# Design review: a minibinder against dCTP deaminase

The target was dCTP deaminase from Pseudomonadota.

Target sequence: MFLSDIKIRDLLEKGDLFITPKPAEKDIRPNAIRVHLCHTLIKYDDQTVDPGKDIEIKHSTIDLTRQPYTLKPGEFILGSTIESIKTPRNLCGFLDGRSTLARLGLNIHITAAVTDGLYEDARTITLEIQNAGNMHLVLSHKMAIGSLLFAELDQPVGQSTHGRYKGQKGATVANLKDQLT

Starting binder: GERERRRAVAALVAEMRAEGVPVTPREQRGLERFFREAKALLPSMSPEQTRRQIINALPPEQMRSLLREVAK

The two are predicted to dock like this:
């Protein structure tokens, strides 16, 4: 079941759920933690990619501390949350966009975000940002970009999933070697 | 709507079974309730996006754990 703010606060106080930097009170919503856009974006170059081949994907890095980035209609870009999150093994996280941004056509996820690798170390969440609307949308450092919700799982019997979804910190380019294996 | 949710749950069940995770009728009814709750709490997510988050995030062991939880 999805956790309330009361349960989220309890888990944070006990250290069972760890989020850094510590959420401000305004960012603890009734069933969610508000998350914010980190300063680094990754934009893929125009190129042809065969996912069946181990190649380096060409890209550039955008630094939002220098200026905001204007995301064009249909554009895809990688970002990351500022928040690093470590969850207990009986939780899975769900990333939701903000309703205001969604009404402007901003999508912040294509794949599910948050369970593998978060059990061992606190990690940021990669954002798969797409402008699905017809407007040009401005992305700014530290903007509230989404909400993180947690659902309870039944207690696992103790096996780790370390190698399957081991995440990376910050926005990272797709690793096609993992697709080949 | 409710039709979209049922389609997403049916697709998720099929995907779980393809991963070697059996799904009982009780567990499937639990997933229907979970998706209704998810839509109420995650207004920016479609049922299809909820399905994608589950299937892409949870290895089979954790899929089984979710199924046990929703069937309670």
């Amino acid at each position: 079941m999805f956790l309330s703010d009361i349960k989220i606060r309890d888990l944070l106080e006990k250290g069972d759920l760890f989020i850094t930097p510590k959420p401000a009170e305004k960012d603890i919503r009734p069933n969610a933690i508000r998350v914010h856009l980190c300063h680094t974006l990754i934009k893929y170059d125009d190129q042809t990619v065969d996912p069946g081949k181990d190649i380096e994907i060409k890209h550039s890095t955008i630094d939002l501390t220098r200026q905001p980035y204007t995301l064009k209609p249909g554009e895809f870009i990688l970002g990351s949350t500022i928040e690093s999150i470590k969850t207990p093994r009986n939780l899975c996280g769900f990333l939701d966009g903000r309703s205001t941004l969604a009404r402007l056509g901003l999508n912040i996820h294509i794949t599910a975000a948050v369970t593998d690798g978060l059990y061992e170390d606190a990690r940021t969440i990669t954002l798969e940002i797409q402008n699905a609307g017809n407007m040009h949308l401005v992305l700014s450092h530290k903007m509230a970009i989404g909400s993180l919700l947690f659902a309870e799982l039944d207690q696992p019997v103790g096996q780790s999933t370390h190698g399957r979804y081991k995440g990376q910190k910050g926005a990272t380019v797709a690793n096609l070697k993992d697709q080949l294996t | 709507g409710e039709r979209e949710r049922r389609r997403a749950v049916a697709a998720l069940v099929a995907e779980m079974r393809a991963e070697g995770v059996p799904v009982t009728p009780r567990e499937q009814r639990g997933l229907e309730r979970f998706f209704r709750e998810a839509k109420a709490l995650l207004p920016s997510m479609s049922p299809e996006q909820t399905r994608r988050q589950i299937i892409n995030a949870l290895p089979p062991e954790q899929m089984r754990s979710l199924l046990r939880e929703v069937a309670k």

All structures and outcomes below were predicted rather than measured, and real binding may differ.

## Round 1

The first substitution put leucine in place of Ala38, in the binder's second helix, where alanine touched the target's Phe2. It was predicted to improve binding greatly, and this design became the current lead. Leu38 reached both Phe2 and Phe94 of the target, and binder Met45 shifted from target His109 to Phe94. The larger nonpolar side chain probably filled space beside the two aromatic rings.

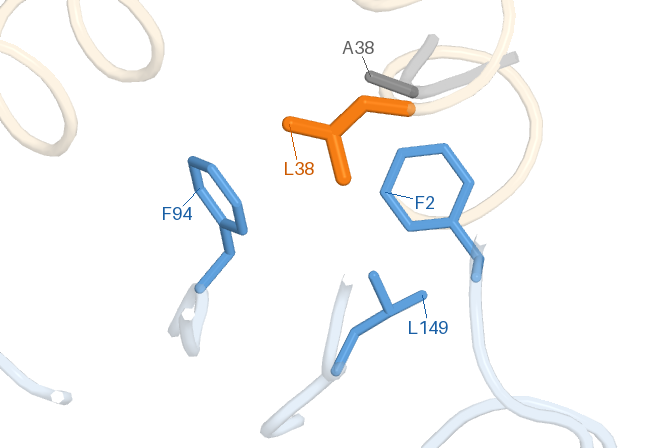
Leucine (orange) in place of binder Ala38 (gray), with target Phe2, Phe94 and Leu149 in blue. Dashes in these pictures mark polar contacts in a single prediction; the description keeps to bonds found in a majority of the models.

## Round 2

Leucine went in place of Phe34 and methionine in place of Leu41, both in helix 2. Phe34 had rested against target Phe2, Phe94 and Ala151, and Leu41 against target Phe2, Asn31 and Leu149. The pair was computed to be unfavorable and was dropped. Met41 kept the same partners, but Leu34 reached only Phe2, suggesting that the missing aromatic ring was the cost.

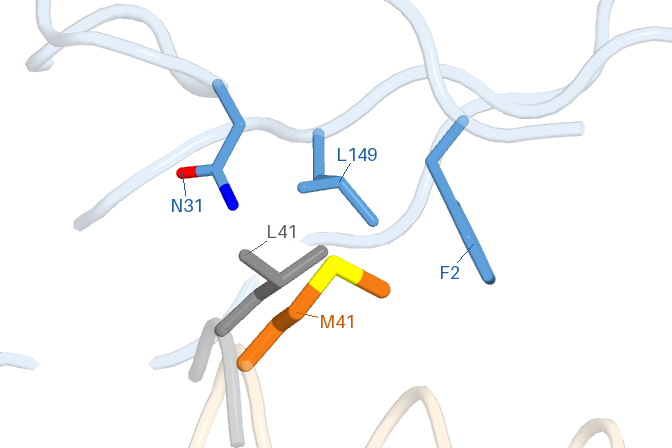
Methionine in place of binder Leu41, with target Phe2, Asn31 and Leu149.

## Round 3

Two binder charges were reversed: lysine in place of Glu37, which lay against target Phe2, and glutamate in place of the terminal Lys72, which formed a salt bridge with target Asp154. This was predicted to be very harmful, so the lead stood. Lys37 still touched Phe2, but Glu72 had no stable partner, and binder Ser65 lost its backbone hydrogen bond to Asp154. Repulsion between the acidic groups may have loosened the binder's last helix.

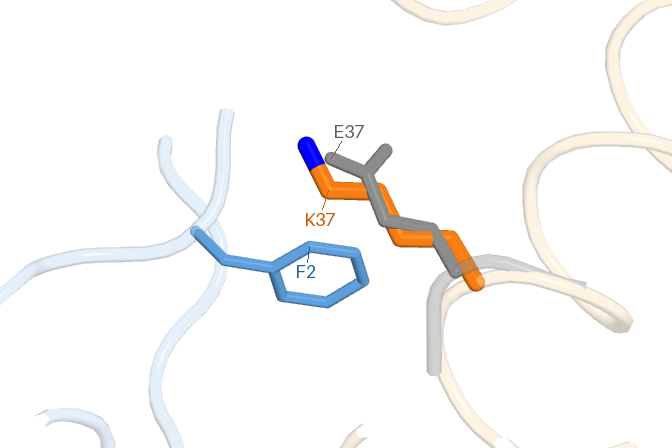
Lysine in place of binder Glu37, beside target Phe2.

## Round 4

This round tried tryptophan in place of Leu41 and histidine in place of Ser44. Leu41 had contacted target Phe2, Asn31 and Leu149, while Ser44, in the following loop, hydrogen-bonded through its backbone to target Asp96. The combination was predicted to impair binding and was not kept. His44 retained that bond and added one to target Ser99, but Trp41 lost Phe2. Its bulky ring may have fitted poorly, though neither substitution was tested alone.

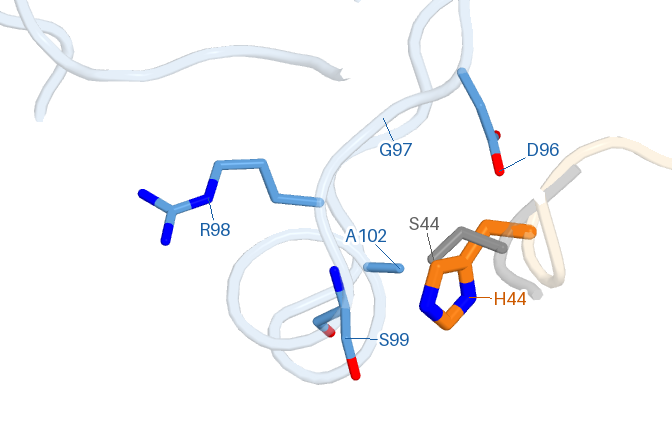
Histidine in place of binder Ser44, with target Asp96, Ser99 and Ala102.

## Round 5

Serine was put in place of Glu69, a helix 4 residue that touched target Leu153 and Asp154 and sat near the negative charges of Glu152 and Asp154. The substitution was computed to be unfavorable, leaving the lead unchanged. Ser69 touched target Met1 and hydrogen-bonded to the Asp154 backbone, but binder Ser65 lost its own bond there. Relief of charge repulsion apparently did not make up for losing that bond and the Leu153 contact.

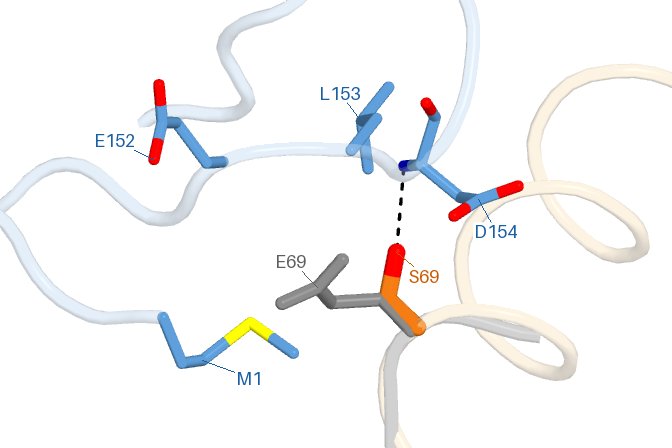
Serine in place of binder Glu69, with target Met1, Glu152, Leu153 and Asp154.

## Round 6

The binder received alanine in place of Leu38, tyrosine in place of Leu42 and glutamate in place of Arg68. On the target, Leu38 had touched Phe2 and Phe94, Leu42 had touched Asp96 and Leu149, and Arg68 had paired with Asp154. The set was predicted to be very harmful and was discarded. No reliable binding arrangement emerged, although undoing round 1 and putting an acid beside Asp154 were both plausible causes.

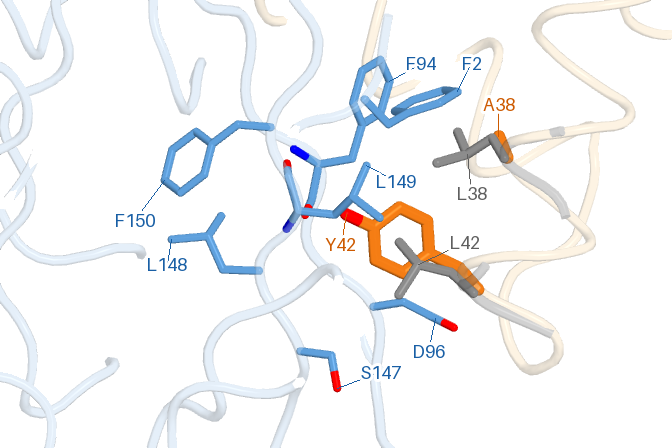
Tyrosine and alanine in place of binder Leu42 and Leu38, overlaid on the earlier pose near target Phe2, Phe94, Asp96 and Leu149.

## Round 7

Methionine went in place of Phe34, asparagine in place of Ser44 and lysine in place of Leu66. The original residues had respectively covered the target's Phe2 and Phe94, bonded to its Asp96 and leaned on its Leu153. Together the substitutions were predicted to impair binding severely, and none was retained. The binder could not be placed with confidence, perhaps because two hydrophobic contacts were disturbed at once.

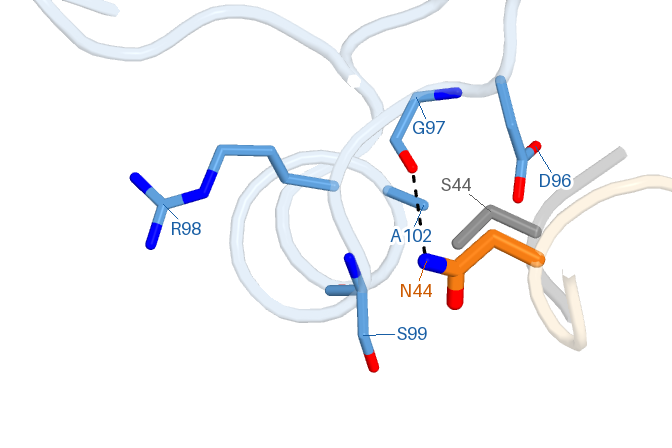
Asparagine in place of binder Ser44, with target Asp96, Gly97 and Ser99.

## Round 8

Next came histidine in place of Leu41, which touched target Phe2, Asn31 and Leu149, and glycine in place of Ala57, which touched target Ala113 from helix 3. The pair was predicted to be helpful, and both entered the current lead. His41 kept leucine's partners and Gly57 only grazed the target, while binder Gln53 gained contacts with target Ile110 and Ala112. Removing a methyl group may have let helix 3 settle closer, and histidine may have suited the polar Asn31, but their contributions were not separated.

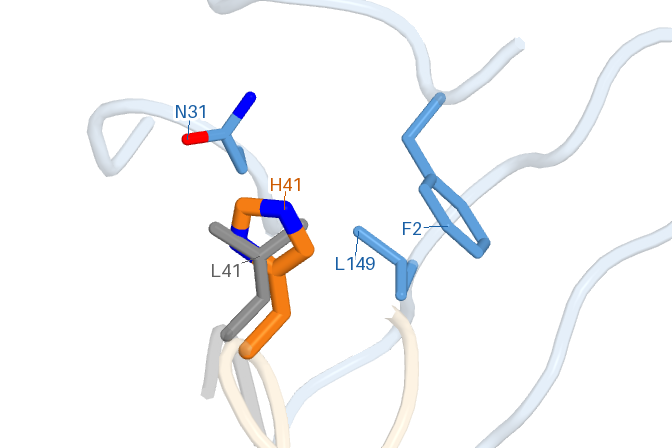
Histidine in place of binder Leu41, with target Phe2, Asn31 and Leu149.

## Round 9

Glutamine was tried in place of Leu38, which by now lay against target Phe2, Phe94 and Leu149. This was computed to be highly unfavorable, and leucine stayed. The modelled complex was too uncertain to assign contacts. A polar amide probably could not replace leucine among nonpolar side chains that offered it no hydrogen bonds.

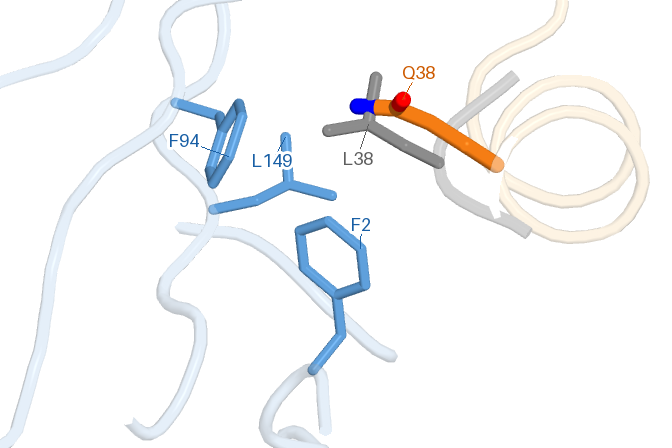
Glutamine in place of binder Leu38, with target Phe2, Phe94 and Leu149.

## Round 10

The binder's C-terminal end took glutamine in place of Glu69 and phenylalanine in place of Lys72. Glu69 had touched target Leu153 and Asp154, and Lys72 had formed a salt bridge with the latter. Predicted to be very harmful, the pair was set aside. There was no dependable pose to inspect, but as in round 3, losing the positive charge near Asp154 may have mattered.

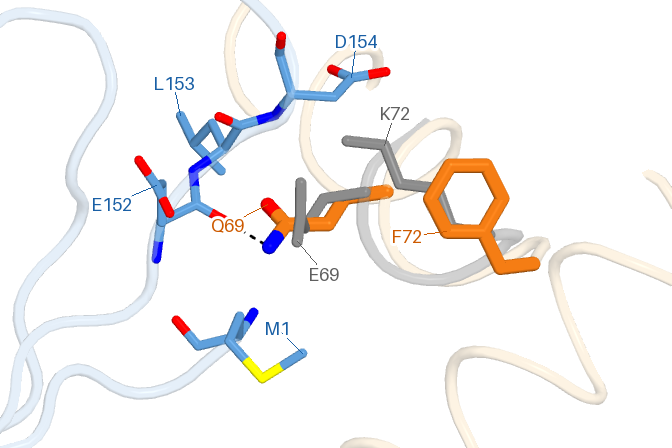
Glutamine and phenylalanine in place of binder Glu69 and Lys72, with target Glu152, Leu153 and Asp154.

## Round 11

Asparagine went in place of His41, the neighbor of target Phe2, Asn31 and Leu149, and phenylalanine in place of Leu58, a loop residue touching target Cys92 and Thr115. The change was predicted to impair binding greatly and was not adopted. Asn41 hydrogen-bonded to Asn31 but lost Phe2, while Phe58 traded Thr115 for target Phe94. Binder Leu42 lost Phe94 and Ser44 lost its bond to target Asp96, so the new contacts may have come at the expense of the surrounding fit.

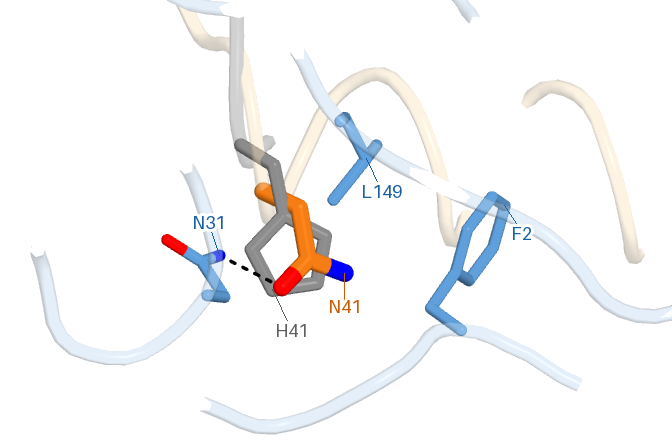
Asparagine in place of binder His41, with target Phe2, Asn31 and Leu149.

## Round 12

Alanine was put in place of Phe34, whose ring contacted target Met1, Phe2, Phe94 and Ala151. The substitution was computed to be strongly unfavorable, and the lead kept phenylalanine. The variant had no trustworthy placement on the target. Consistent with round 2, this broad hydrophobic patch seemed to need a large side chain to cover it.

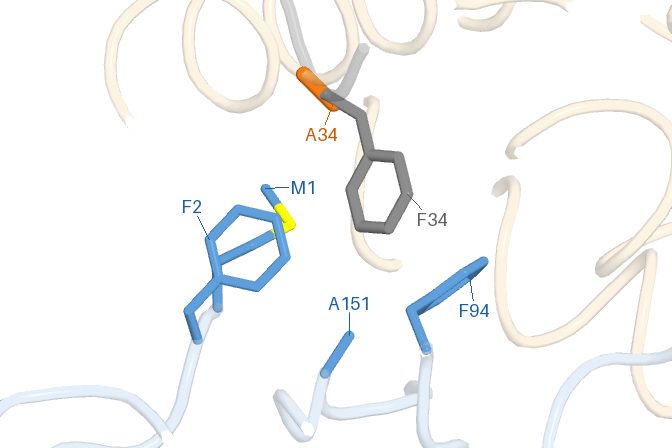
Alanine in place of binder Phe34, overlaid on the earlier pose with target Met1, Phe2, Phe94 and Ala151.

## Round 13

This round combined arginine in place of Ser44, leucine in place of Ile54 and valine in place of Glu69. On the target, Ser44 had bonded to Asp96, Ile54 had touched Phe94, and Glu69 had touched Leu153 and Asp154. The trio was predicted to be very harmful and went no further. Leu54 and Val69 kept those partners, but Arg44 left Asp96 for target Ser99 and Ala102, and binder Gln53 lost its bond to the backbone of target Leu95. Losing these neighboring hydrogen bonds may explain the decline.

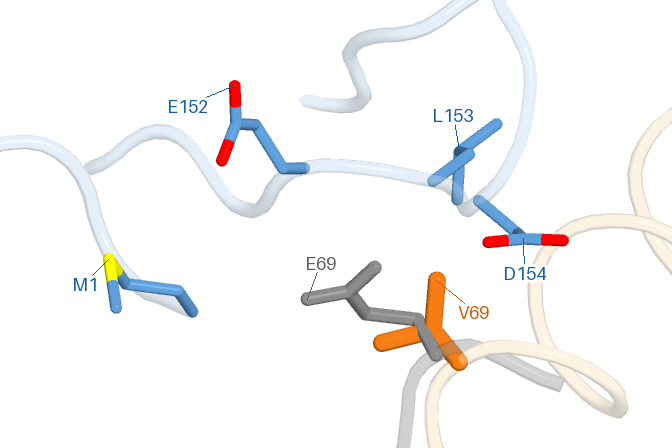
Valine in place of binder Glu69, with target Met1, Glu152, Leu153 and Asp154.

## Round 14

Phenylalanine was tried in place of Gly57, which lightly brushed target Ala112, Ala113 and Thr115. It was predicted to impair binding sharply, so glycine remained. The ring lay against target Thr111, Ala112 and Ala113, but binder Gln53 lost both alanines, including a backbone hydrogen bond to Ala113. The added bulk probably held helix 3 away from this loop.

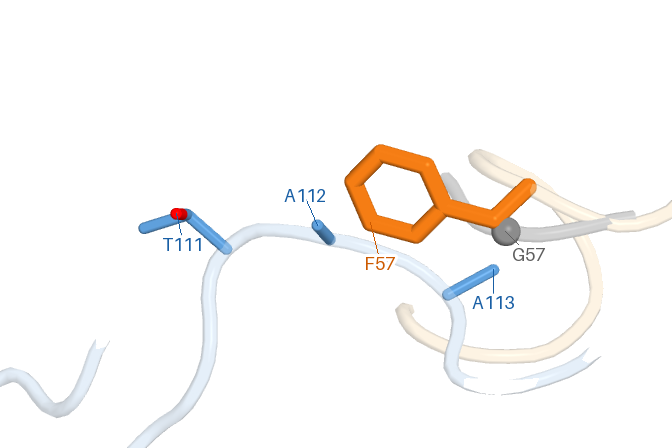
Phenylalanine in place of binder Gly57, with target Thr111, Ala112 and Ala113.

## Round 15

Proline then went in place of Gly57, beside the same target loop. It was computed to be highly unfavorable and was rejected. The prediction left the binder's position unresolved. Proline lacks a backbone amide hydrogen and restricts the chain's geometry, so it may have distorted the end of helix 3.

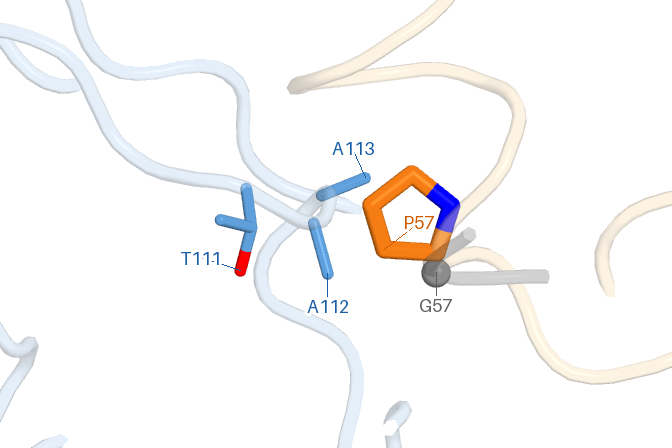
Proline in place of binder Gly57, overlaid on the earlier pose with target Thr111, Ala112 and Ala113.

## Round 16

The binder received glutamine in place of Glu27, serine in place of Gln49 and arginine in place of Glu69. Glu27 had no lasting target contact, Gln49 touched target His109, and Glu69 sat near the target's acidic Glu152 and Asp154. The combination was predicted to improve binding and became the current lead. Arg69 formed a salt bridge with Glu152, while neither Gln27 nor Ser49 steadily engaged the target. Binder Ser44 now bonded to target Asp96 through its side chain, and binder Arg52 gained a bond to the backbone of target Ile110. Turning repulsion into attraction was a plausible reason for the gain, but Arg69 was never tested alone.

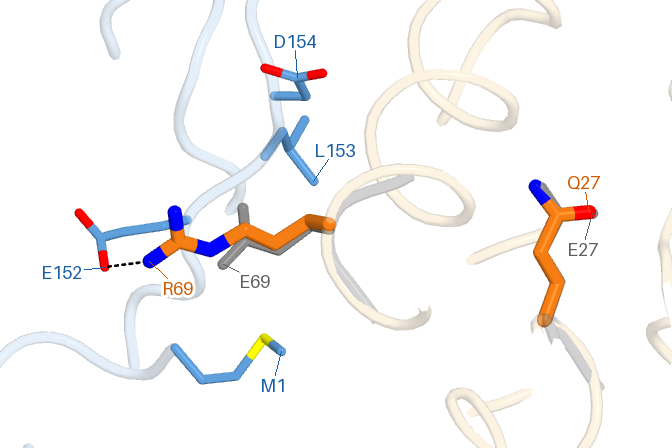
Arginine and glutamine in place of binder Glu69 and Glu27, with target Met1, Glu152, Leu153 and Asp154.

## The final design and the target's preferences

The round 16 design was the best overall and was predicted to bind far better than the start. It carried Gln27, Leu38, His41, Ser49, Gly57 and Arg69.

Final binder: GERERRRAVAALVAEMRAEGVPVTPRQQRGLERFFRELKAHLPSMSPESTRRQIINGLPPEQMRSLLRRVAK

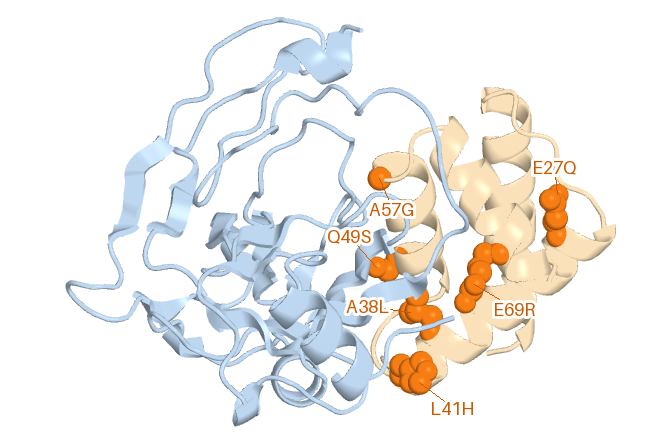
The final complex, with the target pale blue, the binder pale orange and side chains that differ from the start as orange spheres.

The predictions favored large nonpolar side chains over the target's Phe2 and Phe94, most clearly phenylalanine at binder position 34 and leucine at 38. Alanine at either position, or glutamine at 38, was very costly. Nearby, the favored designs kept binder position 41 in touch with target Phe2 and binder Ser44 bonded to target Asp96.

Along the target loop from Ile110 to Ala113, the models favored a small residue at binder position 57, apparently leaving room for Gln53, and disfavored phenylalanine or proline there.

At the target's Glu152 and Asp154, they favored positive charge from binder Arg68, Arg69 and Lys72, alongside the Ser65 backbone bond and Leu66 against target Leu153. That evidence came mostly from combined substitutions, and merely removing the acid at 69 with serine was unfavorable. Across the interface, the predictions argued against adding bulk that displaced existing hydrogen bonds.